Engineer: The target is a cupin domain-containing protein from Pseudomonadota, annotated as an (S)-ureidoglycine aminohydrolase. This sequence may be one domain of it: MSLTPIPKGITLDQLDPWGTVADLGSEILEGDPRAFGRMTDGAPDSPVSAAFFGTTRSRFRMVYPFNEQATVVTGAVRLTDESTGQSTHFGVGDSWFVTKGTPVLWEILSDSFVKHYHAVA

The starting binder is a 123-residue nanobody, numbered sequentially rather than by an antibody scheme: EVQLVESGGGVVQPGGSLRLSCAASGFTLSRYKMYWYRQAAGIERELIAAIYPAGSKYYVDSVKGRFTISRDNSENTMYLQMNSLRAEDTGLYYCARNKSRNIFDTDLSRRIWGQGTLVTVSS

The two are predicted to dock like this:
Amino acid sequence: MSLTPIPKGITLDQLDPWGTVADLGSEILEGDPRAFGRMTDGAPDSPVSAAFFGTTRSRFRMVYPFNEQATVVTGAVRLTDESTGQSTHFGVGDSWFVTKGTPVLWEILSDSFVKHYHAVA
Amino acid sequence: EVQLVESGGGVVQPGGSLRLSCAASGFTLSRYKMYWYRQAAGIERELIAAIYPAGSKYYVDSVKGRFTISRDNSENTMYLQMNSLRAEDTGLYYCARNKSRNIFDTDLSRRIWGQGTLVTVSS
């Protein structure tokens, strides 16, 4: 039971190193993206959680392991829903919702990128 | 075959220390998000600590400042250093690995578990 502010303007250097994007089960196509994050709600094993996630300029594919609402905090990304072929550009303040199982191509368009997300496994 | 084997449990007085080990085989420990859980009698397993592939660490509030999670990648072994032990720390301690390398995979039914090591804190 709590209200947690989600600050704007969080940058990659304010986040903790989690691993690489390959260690997330993603297929790296370009770059050497590292994964950074910080929980804003929930524990590392929580099926319902919220966190900042950040990475660097890269291209990678993933299949979403949970339902996610996310908002861009820093930088820009192009996401392609590979089940439909639709691509969308997201900049600071833009949001998306994506369902579990969706195959998504990620293209980080900026040197660094941060989103805040709420995930339900 | 993927296996996790915990050791280092025992009986200790309040205020004492123990070091638990989690020896991993069949996979590279540092490529996975790894966890320590504990289970007191009649209670569900609770997460107490985690370590991410890049080395970032998580602790539940009740053990912060007393417990330290770590790993030795050359020995493929994870550790839990437990200091200032309390009676409430008594329980069966398990190490666990995510089912997959995806650090976002939080499904507990899909974890790889060890058999557990018993810690008893009593006067």

Where does it sit?

Analyst: On a site that includes the target's strand residues Pro17, Trp18 and Phe66, helical Asp23 and Leu24, and a loop from Gly42 to Ser46. All the structures and changes in binding here are predictions, not measurements.

Engineer: Call the best design so far the template. Do the binder replacements F104H and L108V damage the interface?

Analyst: Yes, binding is predicted to suffer badly. In the template's CDR3, Phe104 lies against the target's Trp18, Leu24, Pro65 and Phe66, while Leu108 only grazes target Asp45. The variant has no reliable pose. Polar histidine may suit that hydrophobic patch poorly, but the two replacements aren't separated.

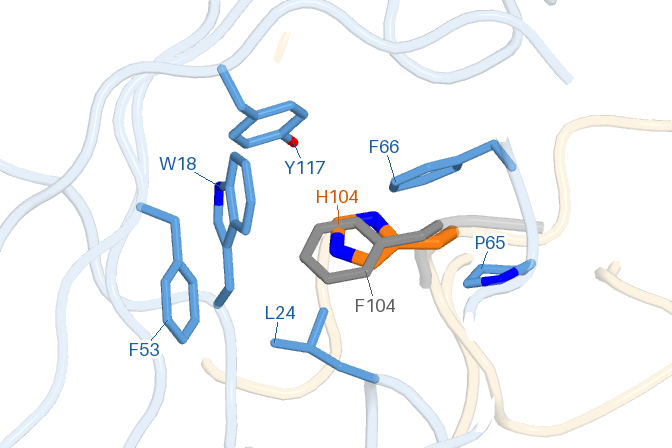
F104H beside target Trp18, Leu24, Pro65 and Phe66, with the old side chain gray, the new one orange and target residues blue. Here and below, any dashes link polar atoms that lie close in one sampled model; some don't hold up in repeat predictions, and the text doesn't count them.

Engineer: Does the variant with K33V and A54R bind less well than the template?

Analyst: Yes, it's predicted to bind far less well. Lys33 in CDR1 touches target Pro44 and hydrogen-bonds to its backbone. Ala54 in CDR2 nestles against target Pro17 and Trp18, pairing backbones with the latter. Arginine might crowd that pairing, though there is no trustworthy pose to check, and valine could contribute.

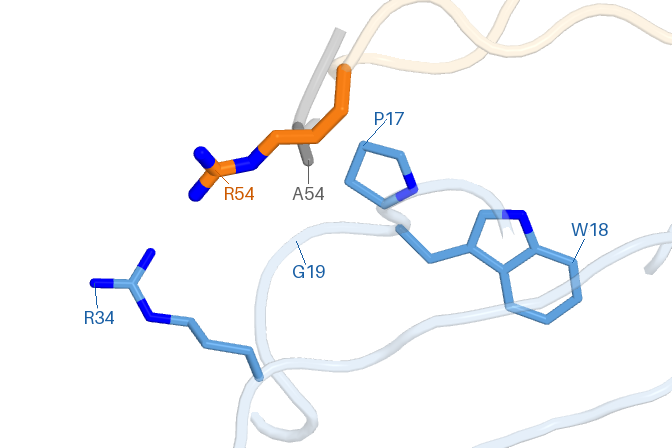
A54R beside target Pro17, Trp18, Gly19 and Arg34.

Engineer: I'm curious whether Y58I leaves the target bound more firmly.

Analyst: No, much less firmly, by the prediction. Tyr58 in CDR2 covers Ala43 and Pro44 of the target's loop, and with isoleucine the binder can't be placed with confidence. A shorter, branched side chain probably can't supply the ring's broad face.

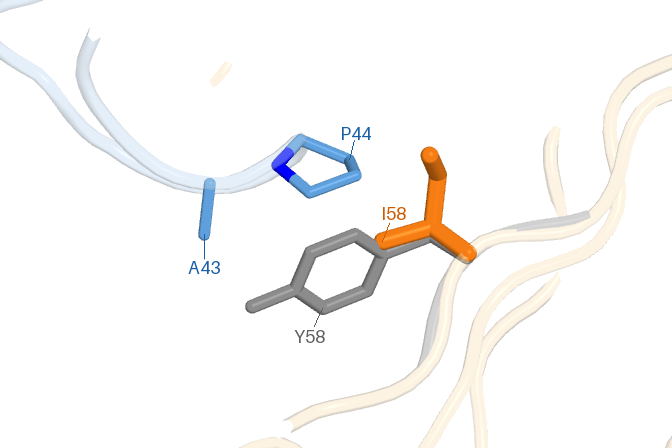
Y58I laid onto the template's pose, near target Ala43 and Pro44.

Engineer: Any binding penalty from S56N with R101G?

Analyst: Yes, a large predicted penalty. Ser56 in CDR2 hydrogen-bonds to the backbone of target Pro17, and Arg101 in CDR3 forms a salt bridge with target Asp23. The new contacts are uncertain, but glycine can't make that bridge. Asparagine's share of the loss is unknown.

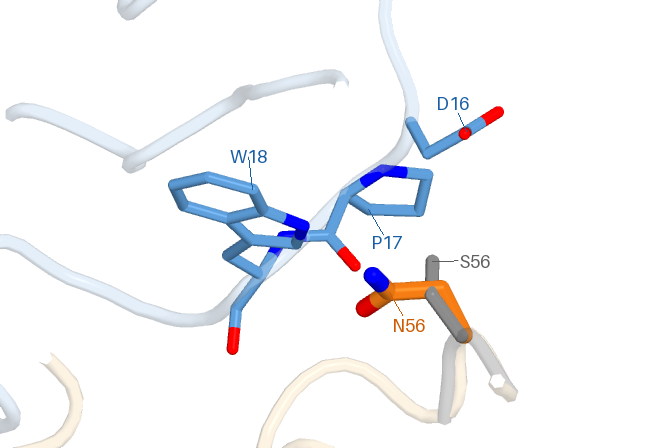
S56N laid onto the template's pose, near target Asp16, Pro17 and Trp18.

Engineer: After Y52L, does the nanobody bind more or less avidly?

Analyst: Far less avidly, as modelled. Tyr52 in CDR2 spans the target's Trp18 and Pro44, touching both strand and loop. The leucine variant finds no convincing pose, which suggests that hydrophobicity alone doesn't substitute for tyrosine here.

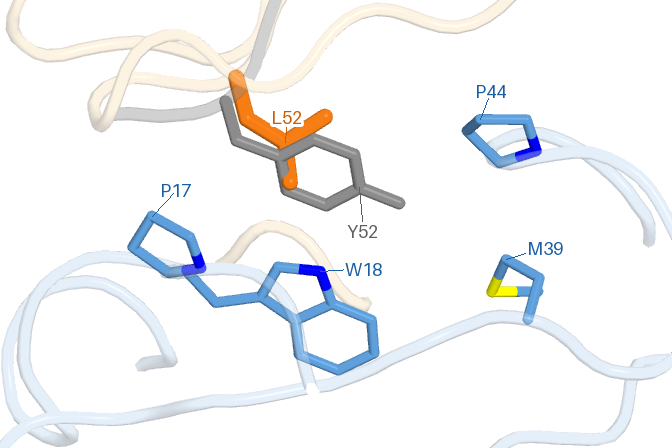
Y52L among target Pro17, Trp18, Met39 and Pro44.

Engineer: Can you tell me whether S56K with N102R damages the interface?

Analyst: Yes, binding is expected to suffer greatly. The binder gives up the serine that bonds to target Pro17, along with Asn102 in CDR3, which touches target Leu24 and hydrogen-bonds to its backbone. Long, charged side chains may fit these close approaches poorly, though the variant's placement is unresolved.

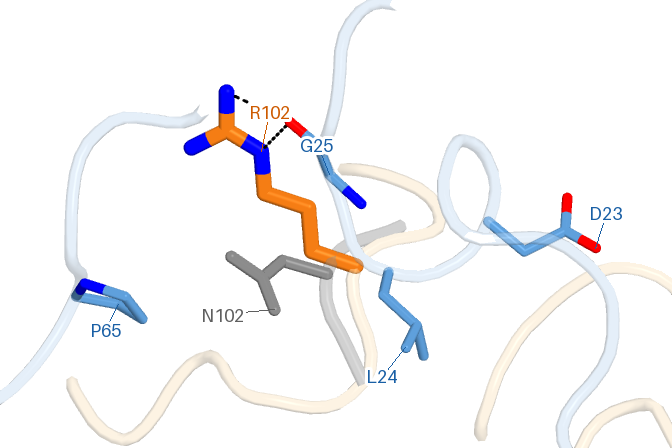
N102R beside target Asp23, Leu24, Gly25 and Pro65.

Engineer: Does the variant with Y58W and F104L bind less well?

Analyst: No, it's predicted to bind better, and becomes the template. The binder's Trp58 keeps an aromatic face on target Ala43 and Pro44. Its Leu104 retains target Leu24, Pro65 and Phe66 but gives up Trp18, while its Asn102 picks up target Gly25. The wider ring may cover the loop better, or leucine may fit the patch more easily; neither can take the credit alone.

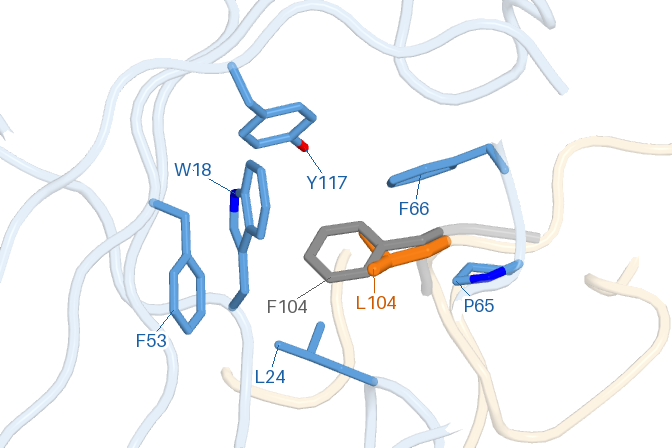
F104L beside target Trp18, Leu24, Pro65 and Phe66.

Engineer: I wonder whether S56G with T106A holds the target more firmly.

Analyst: Yes, more firmly in the model, so both join the template. Binder Gly56 bonds to target Pro17 through its backbone instead of a side chain. In CDR3, Ala106 keeps threonine's contact with target Asp45 but drops Ser46. Binder Trp58 gains target Met39, although binder Pro53 loses target Asp23, and binder Asn102 loses target Gly25 and the hydrogen bond to Leu24. Smaller residues may let the binder settle more comfortably, but their effects aren't separated.

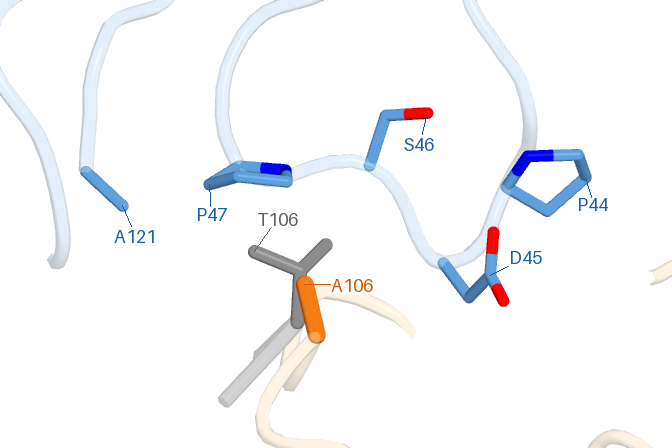
T106A beside target Pro44, Asp45, Ser46 and Pro47.

Engineer: Any binding penalty from K33M?

Analyst: None; it's a predicted bonus, and the template takes it. Binder Met33 still touches target Pro44, without lysine's hydrogen bond, while binder Ala50 and Tyr52 lose contact with that proline. Those losses don't explain a gain. Perhaps a long, uncharged side chain is easier to bury against the proline ring.

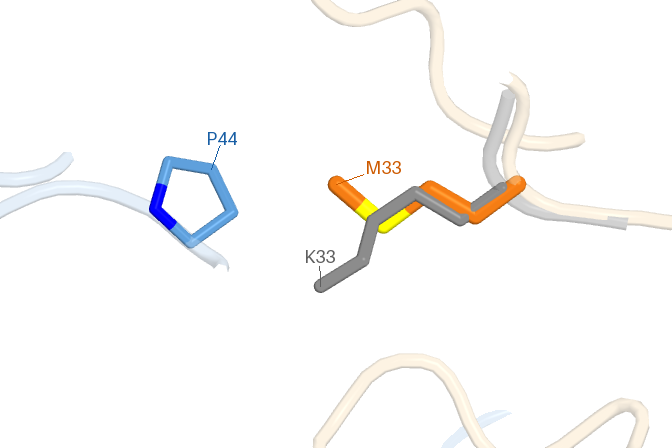
K33M beside target Pro44.

Engineer: After L104W and A106Y, is binding more or less avid?

Analyst: Apparently neither; predicted binding is about the same, so the template stays. Its Leu104 touches target Leu24 and Phe66, and tryptophan adds Pro65 and a hydrogen bond to the Leu24 backbone. Binder Tyr106 reaches beyond target Asp45 to Ser46, Pro47, Phe66 and Ala121. But other packing goes, including binder Asn102 on target Leu24 and binder Ile103 on target Trp18, so gains and losses may cancel.

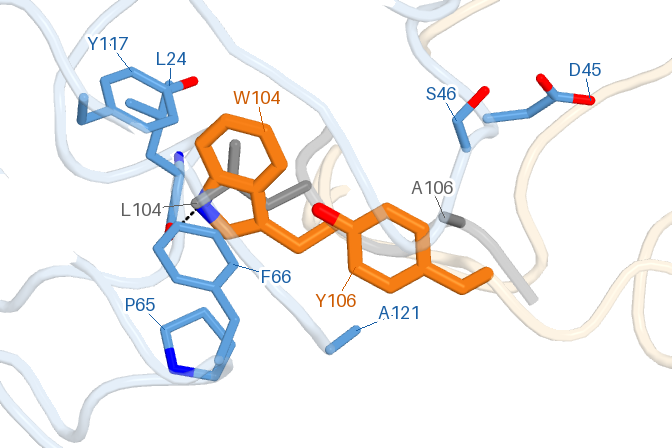
L104W and A106Y among target Leu24, Asp45, Ser46, Pro65, Phe66 and Ala121.

Engineer: Would I103V with L104D damage the interface?

Analyst: Yes, predicted binding suffers. Ile103 in CDR3 lies against target Trp18, Asp23 and Leu24; valine keeps the backbone bond to Asp23 but packs only against Leu24. Binder Asp104 merely brushes the target where leucine meets Leu24 and Phe66. A charge probably suits that oily patch poorly, though the shorter valine may matter too.

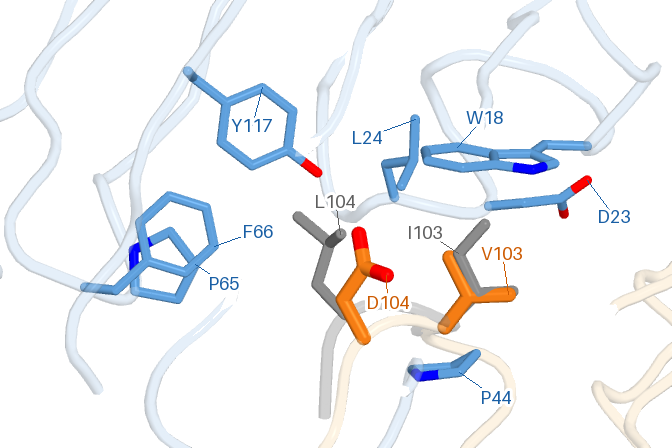
I103V and L104D near target Trp18, Asp23, Leu24 and Phe66.

Engineer: Does the variant with Y52I and W58S bind less well than the template?

Analyst: Yes, far less well, as computed. In the template, Tyr52 rests on target Trp18, and Trp58 covers target Met39, Ala43 and Pro44. Without either ring, no dependable pose emerges. That fits the earlier losses when each position alone becomes aliphatic.

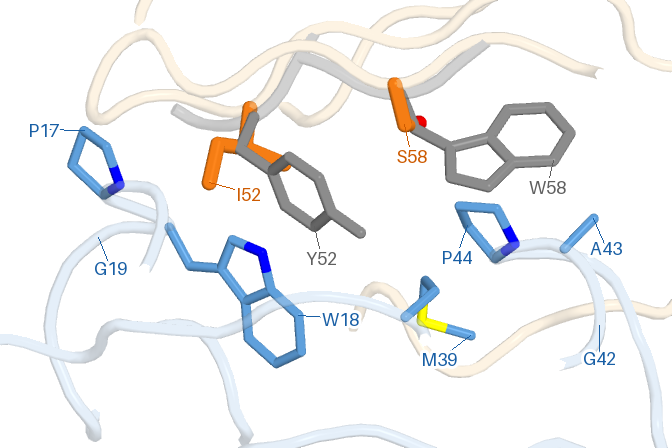
W58S and Y52I laid onto the template's pose, near target Trp18, Met39, Ala43 and Pro44.

Engineer: I'm curious whether P53L with G56W gives a firmer hold.

Analyst: No, a much weaker one is predicted. Leu53 in CDR2 touches target Asp23, as proline does in the current template. Binder Trp56 lies against target Asp16 and Pro17 and hydrogen-bonds to Asp16, but glycine's backbone bond is gone. Binder Ala54 also loses its bond and packing with target Trp18, and binder Trp58 loses target Met39. The added bulk may pry CDR2 from the strand.

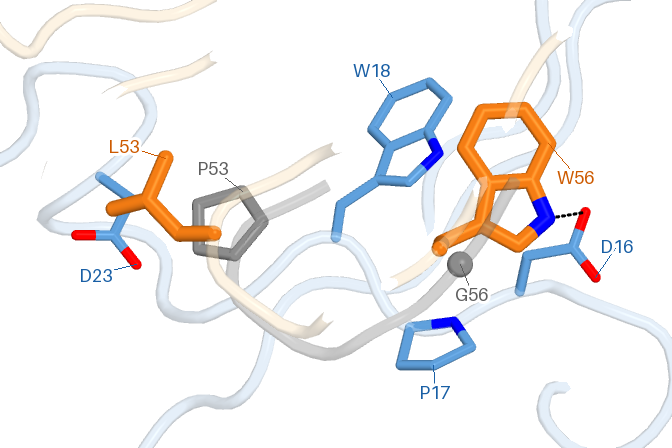
G56W and P53L beside target Asp16, Pro17, Trp18 and Asp23.

Engineer: Any penalty from Y52F with G56S?

Analyst: Yes, a large one in the model. Binder Phe52 still meets target Trp18, and binder Ser56 swaps glycine's backbone bond to target Pro17 for a side-chain one. Binder Leu104 trades target Phe66 for Trp18, and binder Leu108 leaves target Asp45. These shifts don't readily explain so large a loss. Earlier templates carry serine, so tyrosine's hydroxyl may matter, but it isn't isolated.

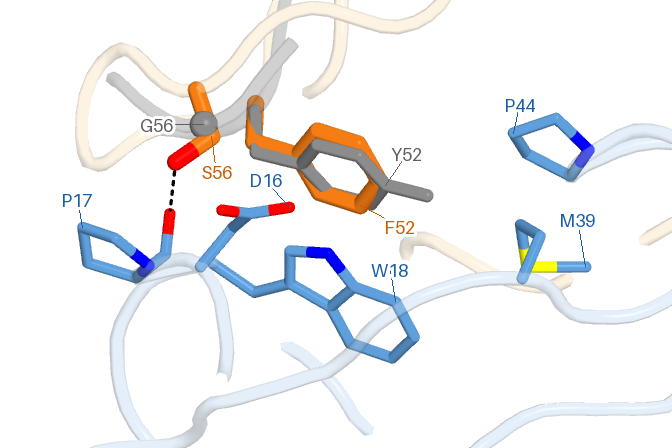
Y52F and G56S near target Pro17, Trp18, Met39 and Pro44.

Engineer: After A54Q and K57N, does it bind more or less avidly?

Analyst: Far less avidly, the prediction says. Binder Gln54 keeps alanine's contacts with target Pro17 and Trp18, including the backbone bond, and adds Gly19. Position 57, also in CDR2, only skims target Asp16 either way. The contacts leave this loss unexplained.

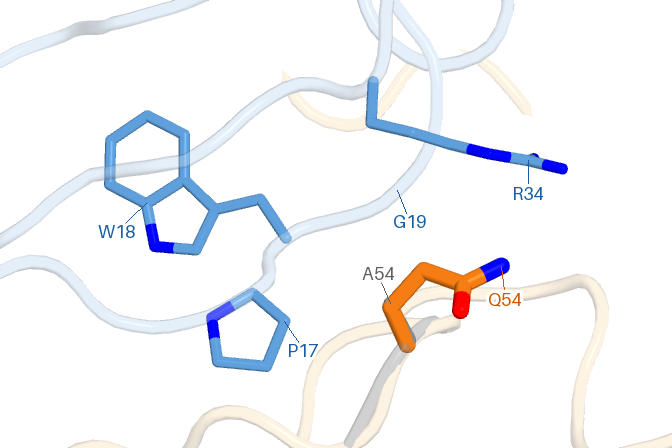
A54Q beside target Pro17, Trp18, Gly19 and Arg34.

Engineer: Which design comes out best overall?

Analyst: The one carrying K33M, S56G, Y58W, F104L and T106A. It has a confidently modelled interface and is predicted to bind far better than the start: EVQLVESGGGVVQPGGSLRLSCAASGFTLSRYMMYWYRQAAGIERELIAAIYPAGGKWYVDSVKGRFTISRDNSENTMYLQMNSLRAEDTGLYYCARNKSRNILDADLSRRIWGQGTLVTVSS

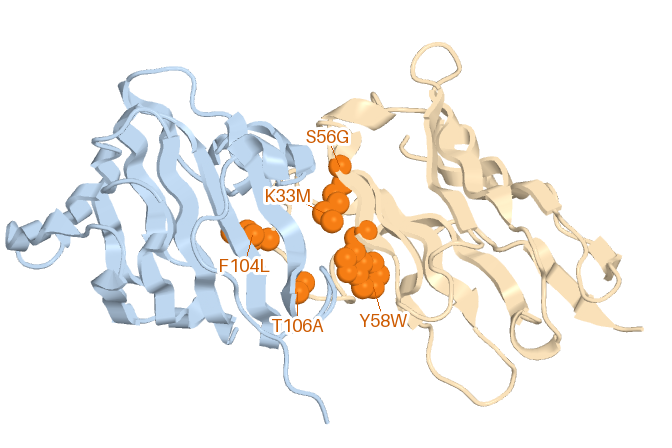
The final complex, with the target pale blue, the binder pale orange and side chains that differ from the start as orange spheres.

Engineer: What does this target want from a binder?

Analyst: The predictions favor tyrosine at binder position 52 against target Trp18, and a broad aromatic at 58 and methionine at 33 around target Pro44. They favor small residues at 54 and 56, whose backbones pair with the target's strand. In CDR3, they favor hydrophobic side chains at 103 and 104 on the patch formed by target Trp18, Leu24 and Phe66, while alanine suffices at 106. The best design also keeps Arg101 paired with target Asp23, and framework Tyr37 bonded to target Asp45.

They disfavor losing the rings at 52 or 58. With less certainty, because those replacements come in pairs, they also disfavor bulk at 54 or 56 and histidine or aspartate at 104. Extra contacts alone don't ensure better predicted binding.